# Reshaping an antibody against Candida albicans eL22

The starting design is an antibody Fv whose heavy and light chains both rest on the target, large ribosomal subunit protein eL22 from Candida albicans. None of these antibodies has been made or assayed, so every structure and binding effect is a prediction.

Target sequence: MAPVTSKKSKSVKKFVVDVAAPVENDVFDQESYVKYLVEHVKVDGIVGNLGNDISITAESDNKVVVVVSGNGSFSGKYLKYLTKKYLKKNQIRDWIRFVSVKQNQYKLQFYAVAEDDEEEEDEE

Starting design: VH: QVQLQQSGPRLVRPSQTLSLTCAISGDSVSNRVAAWSWIRQSPSRGLEWLGRTLYFPKWRNDYAVSVKSRITVNPDTSRNQFTLQLNSVTPEDTALYYCARYLLALNAFDIWGQGTLVTVSS VL: QSALTQPASVSGSPGQSITISCTGTSSDVKNLNFVSWYQQHPDKAPKVLLYEVSKRPSGVSSRFSGSKSGNTASLTISGLQAEDQADYHCSSLGSKGIIVFGGGTKLTVL

Predicted structure:
């Protein structure tokens, strides 16, 4: 009659987007960005319902944190895709790029020159 | 090479409007990666940021709380310049006034005008 | 000025290193992520030395370096030279796009 226990470790991934530069310059709404991510992340092909496996929060110190556990398929590339769509929707894509700082850590950064689009990098 | 050339009167009477112009060469006032700013300096208060104009994604202005009821910063794209207007001046507005370019990617003022000493006295 | 505090003066001899501090004293400058430093010689406009705490623009000597710890940013000048005698200003983004300057530091080269 002993219950079967599963001791399988859940994989947890944490993604951090530092949005300090545009937020401190008052050209970016962190809560609007979090709301956009919540509404557009697909889970099992369905948007708008994160379930228990994905958490997206606006943290203090101007960071947006995505925590993924369990069976969620979520990557830095997917986060970059959604973020670029958000920037385009808000008509600021030409001013701000999404760049990798290190594994699963990113920041929003202003373009150094108006015409320098080749500095945008794929990561992961 | 980018240069900022200031012009405007050096003596203003109390209660009147201080008006200064900053002409830009080597860049555009509508440069999407810059904000165009006014900063003043006095012995008692040091450097004091007053406000900016920037094109992001539309024209907008942001002003220091201490002066925001009296200040206007305007771009002039046809003349490639920007202006400062500070209303209702007092002797406390006597200062050396600078215009400066703020590069958003640096978060710093990389180019400054030559400075204009404005005296407010009767 | 009350939001960023710098020492009023600092001095050093040629060849020495000196450090100038810039301390955030209010919640408006709590992060110090975007600190810049400016050198100003008498009767001249300020000139940028460092941005984003520690980055040097092209043409600025590697003798100028920057760091931060907690709510204090620091400018260090190594190999002090006579032409380094000037005023030094720190600046930071505050909240809501407002920019704040420190009170300035007069460096005397002995």
């Amino acid at each position: 009659m002993a219950p079967v226990t599963s001791k399988k470790s859940k994989s947890v991934k944490k993604f951090v987007v530092d949005v300090a530069a545009p937020v401190e310059n008052d050209v970016f709404d962190q809560e609007s960005y979090v709301k956009y991510l919540v509404e557009h992340v697909k889970v099992d092909g369905i948007v708008g319902n994160l379930g228990n496996d994905i958490s997206i929060t606006a943290e203090s110190d101007n960071k947006v944190v995505v925590v993924v556990s369990g069976n969620g398929s979520f990557s830095g590339k997917y986060l970059k895709y959604l973020t670029k769509k958000y920037l385009k929707k808000n008509q600021i894509r030409d001013w701000i790029r999404f760049v990798s700082v290190k594994q699963n850590q990113y920041k929003l950064q202003f373009y150094a020159v108006a015409e320098d689009d080749e500095e945008e990098e794929d990561e992961e | 090479q980018v240069q900022l050339q200031q012009s405007g009167p050096r003596l203003v009477r109390p209660s009147q409007t201080l008006s200064l112009t900053c002409a830009i060469s080597g860049d555009s006032v509508s440069n999407r990666v810059a904000a165009w700013s006014w900063i003043r300096q006095s012995p008692s208060r040091g450097l004091e940021w007053l406000g900016r104009t920037l094109y992001f994604p539309k024209w907008r202005n942001d002003y220091a709380v201490s002066v925001k009821s009296r200040i206007t910063v305007n771009p002039d794209t046809s003349r490639n310049q920007f202006t400062l207007q500070l209303n209702s001046v007092t002797p406390e507005d006597t200062a050396l006034y600078y215009c400066a370019r703020y590069l958003l990617a640096l978060n710093a003022f990389d180019i400054w005008g030559q400075g204009t000493l404005v005296t407010v006295s009767s | 000025q009350s939001a960023l505090t710098q020492p009023a003066s600092v001095s050093g001899s040629p060849g020495q290193s000196i450090t100038i501090s810039c301390t955030g004293t209010s919640s408006d400058v709590k992060n110090l992520n975007f600190v810049s430093w400016y050198q100003q010689h008498p009767d001249k406009a300020p000139k940028v030395l460092l941005y984003e705490v520690s980055k040097r623009p092209s043409g600025v000597s590697s003798r100028f370096s920057g760091s931060k710890s907690g709510n204090t940013a620091s400018l260090t000048i190594s190999g002090l030279q006579a032409e380094d005698q000037a005023d030094y200003h720190c600046s930071s983004l505050g909240s809501k796009g407002i920019i704040v300057f420190g009170g300035g530091t007069k460096l005397t080269v002995l």

Numbering runs sequentially along each chain, without an antibody numbering scheme. Antibody residues are labelled heavy or light; all others belong to the target.

Heavy Phe56 nestles among the target's hydrophobic Val27, Ile92, Trp95, Ile96 and Phe110, with heavy Pro57 alongside. Heavy Arg32 forms a salt bridge with Asp94, as heavy Arg60 does with Asp26. Light Phe34 and light Leu93 cover the helix bearing Ala20, Ala21, Glu24 and Asn25. Each mutant is built on and compared with the baseline, the best design so far.

## 1. What do heavy Asn107Thr and light Asn33Phe do together?

Prediction: The mutant probably ranks worse, and the baseline stays.

Heavy Thr107 only grazes Asn25, where asparagine makes a hydrogen bond, though heavy Tyr102 supplies a substitute. Light Phe33 leans on Asp61, and heavy Arg32 moves its salt bridge from Asp94 to Asp117. Neither swap can be blamed alone.

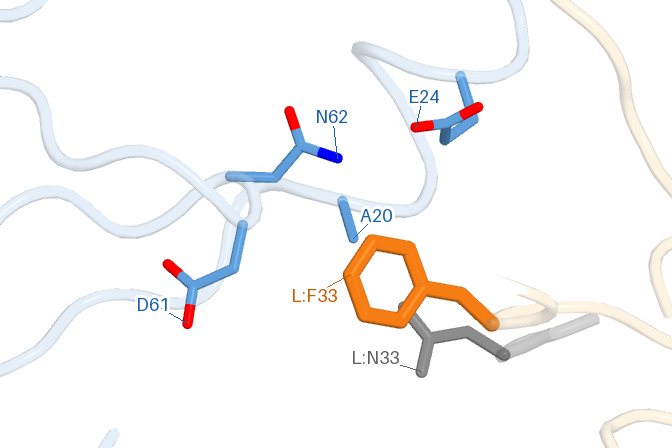
Light Asn33Phe, with the old side chain gray, the new one orange, and target Ala20, Glu24, Asp61 and Asn62 blue. Only one of the repeated predictions is pictured each time, with dashes for its possible hydrogen bonds; the text follows the consensus of the predictions, so the two can differ.

## 2. How does the design fare with light Leu93Tyr and light Gly94Ala?

Prediction: It ranks about the same, so neither swap is kept.

Light Tyr93 still lies against Glu24 and Asn25 and adds a hydrogen bond to the latter, while light Ala94 makes no lasting contact. An extra hydrogen bond may gain little when it merely replaces one with water.

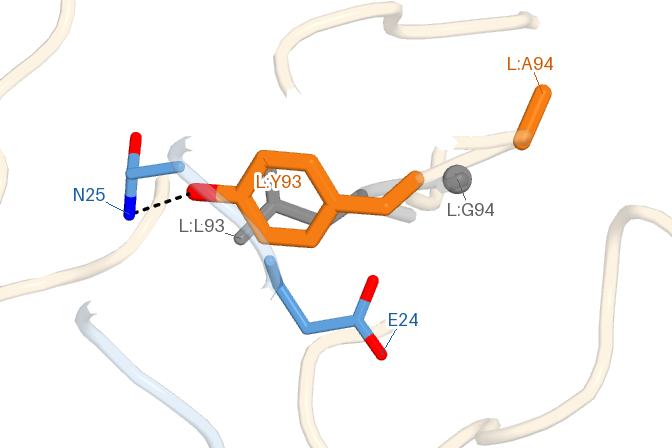
Light Leu93Tyr and light Gly94Ala beside target Glu24 and Asn25.

## 3. What follows from heavy Arg32Ser, Phe56Met and Pro57Trp, plus light Leu93Thr?

Prediction: These swaps are probably harmful, and none carries forward.

Heavy Met56 reaches Val27 and Trp95 but loses Ile92, Ile96 and Phe110. Heavy Trp57 also lets go of Ile92, heavy Ser32 gives up Asp94, and light Thr93 trades Asn25 packing for a hydrogen bond to Glu24. Poorer hydrophobic coverage is a plausible cause, though the effects cannot be separated.

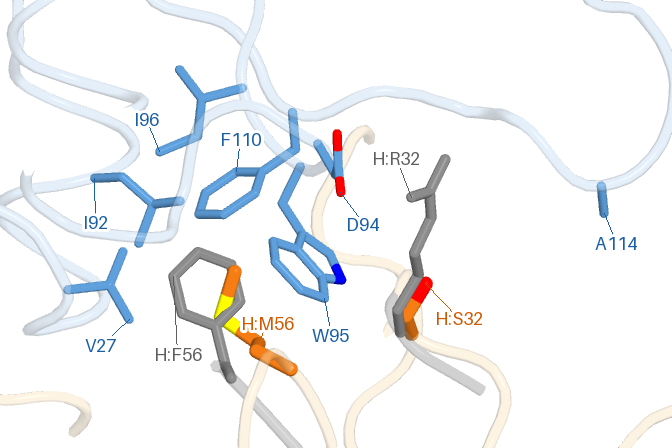
Heavy Phe56Met and heavy Arg32Ser among target Val27, Ile92, Asp94, Trp95 and Phe110.

## 4. Where do heavy Arg32Asn and light Lys96Arg leave the design?

Prediction: It is less likely to bind, by the model, and the baseline stands.

Heavy Asn32 retains Trp95 and Ala114 but loses all contact with Asp94, including the hydrogen bond to its backbone. Light position 96 hardly meets the target with either side chain, which suggests that arginine's reach and charge are missed at heavy position 32.

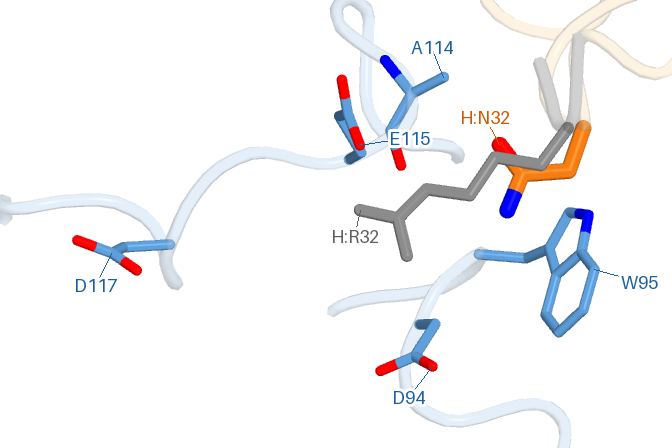
Heavy Arg32Asn near target Asp94, Trp95 and Ala114.

## 5. What about heavy Asn31Ser and Asn107Asp with light Phe34Tyr and Gly94Leu?

Prediction: Modelled binding is essentially unchanged, and the swaps are set aside.

Heavy Asp107 preserves the hydrogen bond to Asn25. Light Tyr34 keeps its ring against the helix and adds a bond to the Ala21 backbone, while the other swapped residues make little or no contact. Elsewhere, heavy Arg32 loses its backbone bond to Trp95, so gains and losses may cancel.

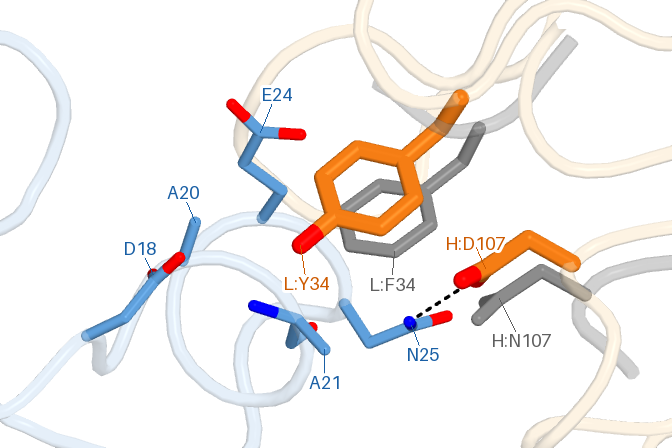
Light Phe34Tyr and heavy Asn107Asp around target Ala20, Ala21, Glu24 and Asn25.

## 6. What is the effect of heavy Val33Gly and light Asn31Ser?

Prediction: The pair is predicted to be harmless, but offers no gain and is not adopted.

Removing the heavy Val33 side chain ends its packing against Tyr111, apparently a dispensable contact. Light Ser31, small and polar like asparagine, maintains the hydrogen bond to Glu24.

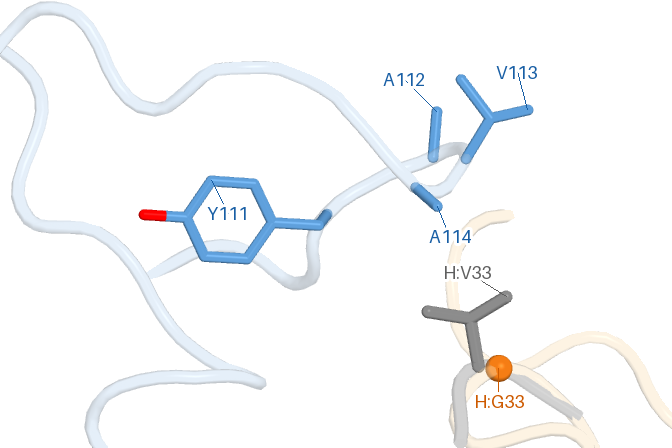
Heavy Val33Gly beside target Tyr111, Ala112, Val113 and Ala114.

## 7. How do heavy Tyr55Met and light Gly94Glu compare with the baseline?

Prediction: The mutant ranks about level, and the baseline remains.

Heavy position 55 bonds to Trp95 through its backbone, something methionine can do as well as tyrosine. Light Glu94 only brushes Glu24, perhaps too lightly for their like charges to matter.

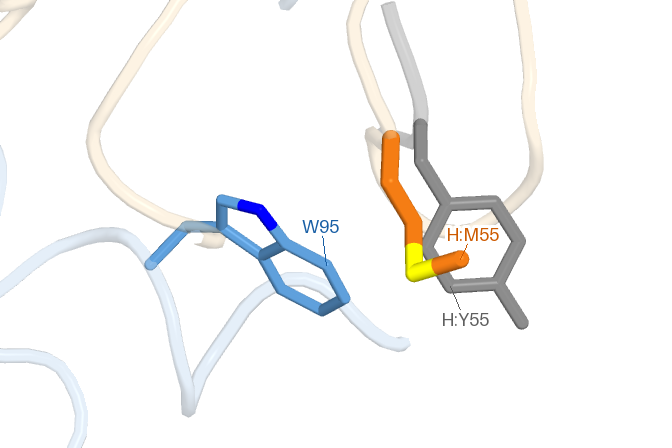
Heavy Tyr55Met next to target Trp95.

## 8. What happens with light Lys96His and light Gly97Gln?

Prediction: Binding is about as likely as before, by the model, and both swaps are left behind.

Neither new residue holds the target steadily, and the backbone bond from light Gly97 to Glu24 disappears. Asp26 loses its salt bridge with heavy Arg60 but also escapes the like charge of heavy Asp62, a possible compensation.

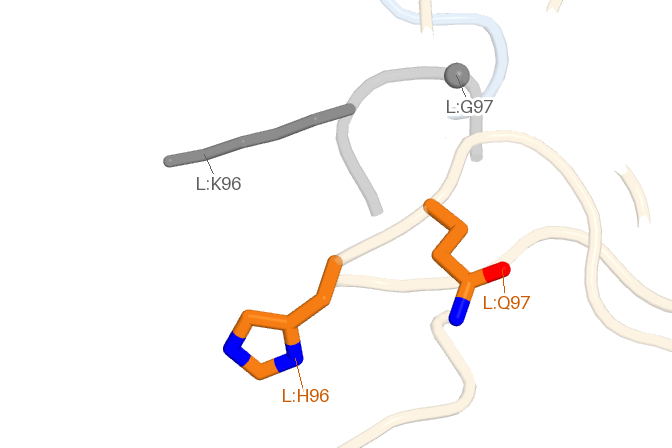
Light Gly97Gln and light Lys96His, with the old binder laid onto the new pose and no target residue close enough to draw.

## 9. What if light Phe34Asn is paired with light Leu93Asn?

Prediction: The ranking hardly moves, so the baseline holds.

Light Asn34 exchanges the ring's packing on Ala20, Ala21 and Glu24 for a hydrogen bond to Glu24. Light Asn93 keeps Glu24 but leaves Asn25. This partly polar helix face seems to accept polar partners as readily as hydrophobic ones.

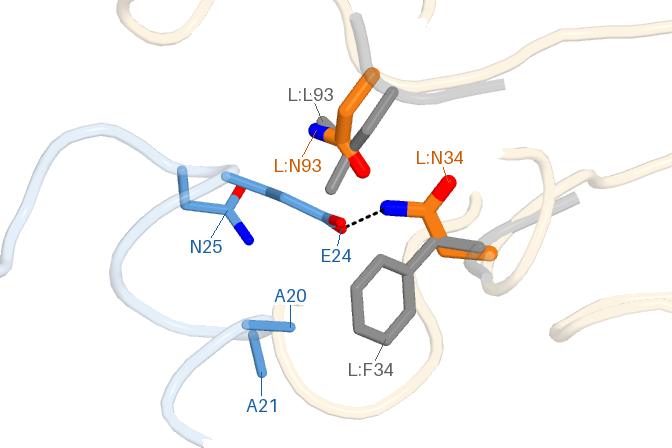
Light Phe34Asn and light Leu93Asn facing target Ala20, Ala21, Glu24 and Asn25.

## 10. How do heavy Phe56Val and light Phe34Trp play out?

Prediction: Together they are predicted to leave binding much as it is, and neither is retained.

Heavy Val56 holds Val27 and Trp95 but falls short of Ile92, Ile96 and Phe110. Light Trp34 covers Ala20 and Ala21 and hydrogen-bonds to Glu24. That might compensate, but the contacts do not clearly explain why losing so much packing is tolerated.

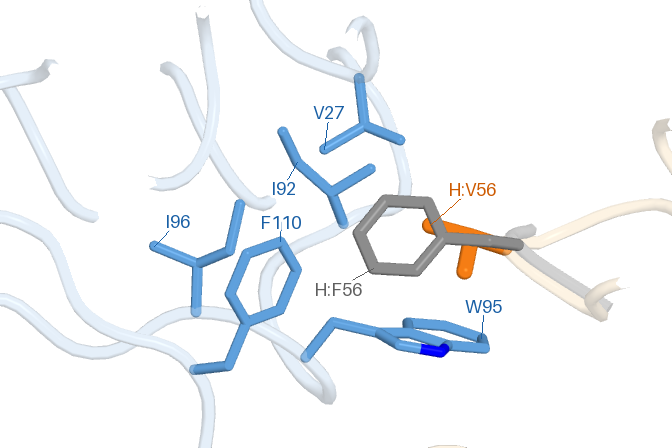
Heavy Phe56Val amid target Val27, Ile92, Trp95, Ile96 and Phe110.

## 11. What comes of heavy Ala34Val and light Ser95Gly?

Prediction: The mutant ranks better and becomes the baseline.

Heavy position 34 has no stable target contact before or after, and light Gly95 just skims Glu24. Heavy Arg52 gains a hydrogen bond to Asn25, but that also appears in mutants that do not improve. The benefit may come from loop shape, since direct contacts leave it unexplained.

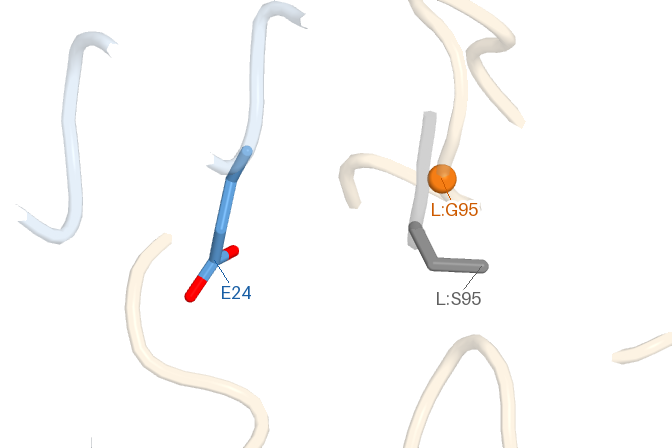
Light Ser95Gly near target Glu24.

## 12. Where does a mutant with heavy Arg60Tyr and light Lys96Asn rank?

Prediction: It ranks alongside the baseline and does not replace it.

Heavy Tyr60 gives up arginine's salt bridge and hydrogen bond with Asp26 and settles against Val27. Light Asn96 stays at the fringe. Hydrophobic contact may be standing in for the lost charge pairing.

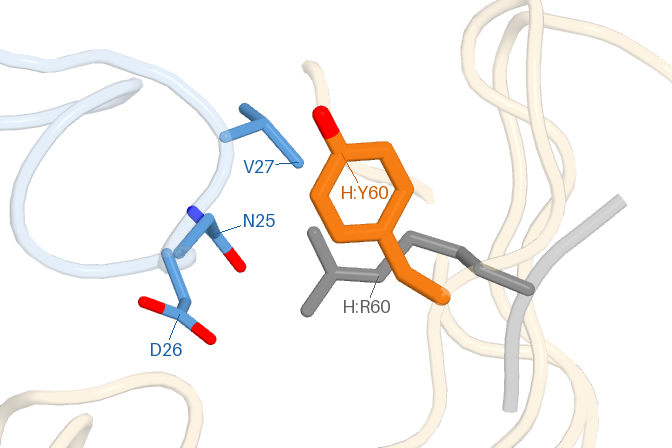
Heavy Arg60Tyr beside target Asn25, Asp26 and Val27.

## 13. What does heavy Val33Gly do alongside heavy Lys58Tyr?

Prediction: The pair is predicted to be slightly helpful, and both swaps enter the baseline.

Heavy Gly33 again forfeits Tyr111, while heavy Tyr58 hydrogen-bonds to Gln91 where lysine has no regular partner. Because the glycine also appears in neutral mutant 6, tyrosine is the likelier contributor, although the backgrounds differ.

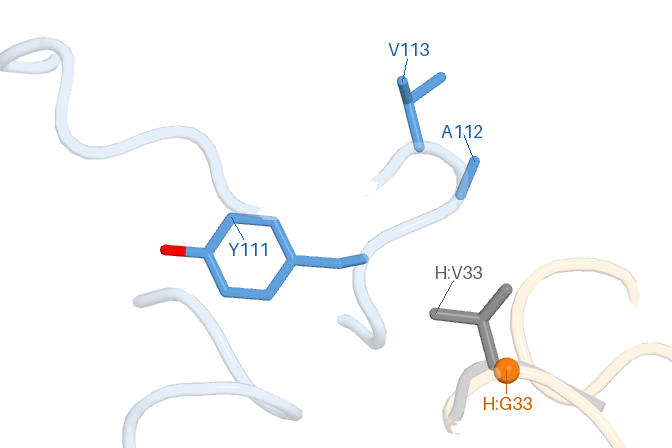
Heavy Val33Gly with target Tyr111, Ala112 and Val113.

## 14. How does the design respond to heavy Leu106Glu and light Asn31Arg?

Prediction: The model finds it about equally likely to bind, and the swaps are dropped.

Heavy position 106 remains out of steady contact. Light Arg31 lies more firmly against Asp61 than asparagine does, but forms no salt bridge. Meanwhile, heavy Arg32 switches its bridge from Asp94 to Asp117. Neither added charge appears to be put to much use.

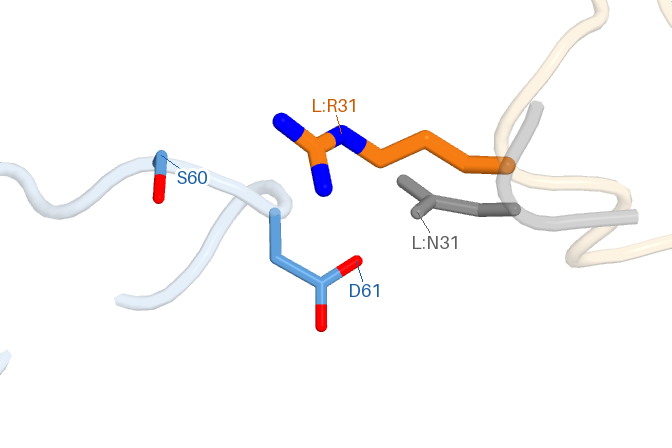
Light Asn31Arg near target Ser60 and Asp61.

## 15. What results from heavy Asn31Gly, Ala35Val and Asn107Gly with light Asn31Arg?

Prediction: The combination is predicted to strengthen binding slightly and becomes the baseline.

This time light Arg31 forms a salt bridge with Glu24. Heavy Gly107 loses the hydrogen bond to Asn25, which now rests against heavy Leu104. Heavy Gly31 and heavy Val35 have no consistent contacts, and heavy Arg32 loses its Asp94 salt bridge while gaining Tyr111. The new charge pair may help, but mutant 14 suggests that it depends on the accompanying swaps.

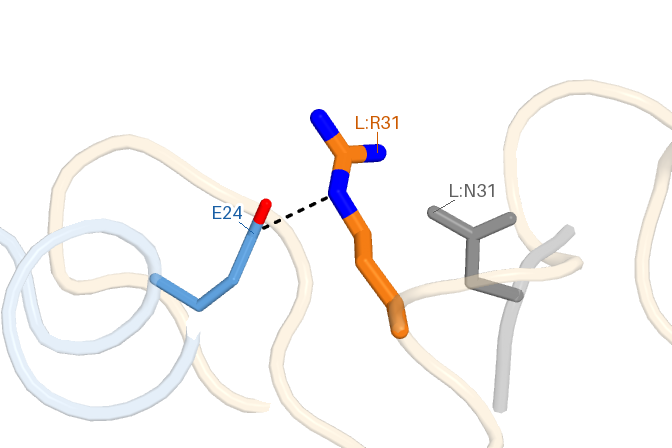
Light Asn31Arg and target Glu24, with the old binder laid onto the new pose.

## 16. What do heavy Phe56Leu and light Gly97Ser bring?

Prediction: The mutant ranks far worse, and the baseline is kept.

Heavy Leu56 loses Ile92, Ile96 and Phe110, and neighbouring heavy Tyr55 releases Trp95. Light Ser97 gains a hydrogen bond to Asp26, but heavy Arg52 loses its bond to the Asn25 backbone. Since valine is tolerated in mutant 10, the penalty may reflect this wider loosening more than the missing ring alone.

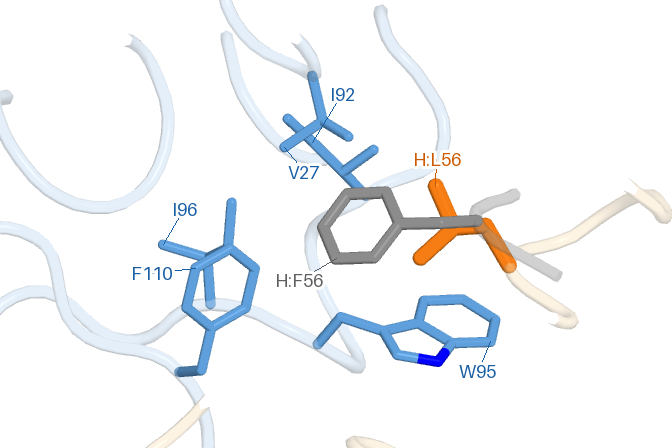
Heavy Phe56Leu among target Val27, Ile92, Trp95, Ile96 and Phe110.

## 17. How do heavy Arg32Lys and heavy Phe56Arg affect the design?

Prediction: They are predicted to weaken binding greatly, and neither is kept.

Heavy Arg56 brings a charge into the hydrophobic patch, bonding to the Val27 backbone but losing Ile96 and Phe110. Heavy Lys32 stays positive yet lacks the hydrogen bond to the Asp94 backbone. The antibody shifts on the target, and heavy Tyr55 again parts from Trp95. Burying a charge may be costly, though either swap could contribute.

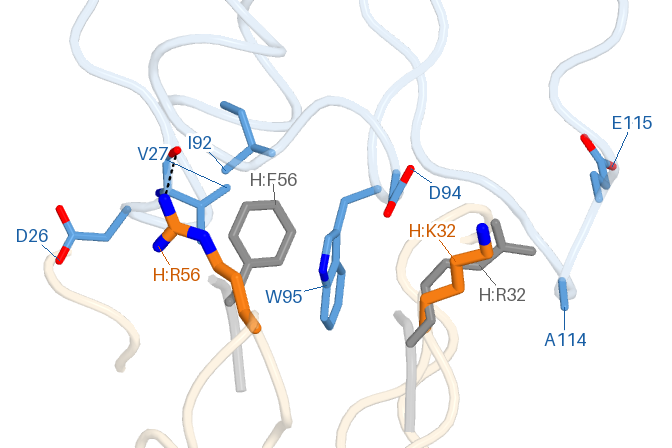
Heavy Phe56Arg and heavy Arg32Lys around target Val27, Ile92, Asp94 and Trp95.

## What does eL22 want from a binder?

The best design is mutant 15, which ranks far better than the start and has a confidently predicted interface. It carries heavy Asn31Gly, Val33Gly, Ala34Val, Ala35Val, Lys58Tyr and Asn107Gly, together with light Asn31Arg and Ser95Gly.

Final design: VH: QVQLQQSGPRLVRPSQTLSLTCAISGDSVSGRGVVWSWIRQSPSRGLEWLGRTLYFPYWRNDYAVSVKSRITVNPDTSRNQFTLQLNSVTPEDTALYYCARYLLALGAFDIWGQGTLVTVSS VL: QSALTQPASVSGSPGQSITISCTGTSSDVKRLNFVSWYQQHPDKAPKVLLYEVSKRPSGVSSRFSGSKSGNTASLTISGLQAEDQADYHCSSLGGKGIIVFGGGTKLTVL

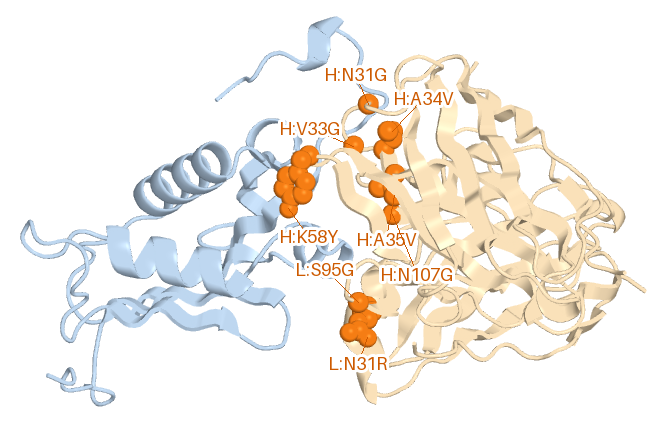
The whole final complex, with the target pale blue, the binder pale orange, and side chains that differ from the start as orange spheres.

The predictions favor phenylalanine at heavy position 56, spanning the hydrophobic patch around target Trp95 and Phe110. Heavy Tyr55 and heavy Pro57 flank it, and nonpolar heavy Leu103, Leu104 and Ala105 extend the coverage. They also favor arginine at heavy position 32, whose hydrogen bond to the Asp94 backbone persists even when its salt bridge does not.

The acidic Glu24 and Asp26 are met by light Arg31 and heavy Arg60, though this region appears more forgiving. Tyrosine can serve at heavy position 60, and light positions 34 and 93 accept both aromatic and small polar side chains. The retained valines and glycines make little direct contact and are best treated as parts of their combinations.

The predictions argue against putting charge into the hydrophobic patch, replacing heavy Arg32, or disturbing the backbone bond from heavy Tyr55 to Trp95. They favor preserving that core over collecting extra hydrogen bonds at its edge.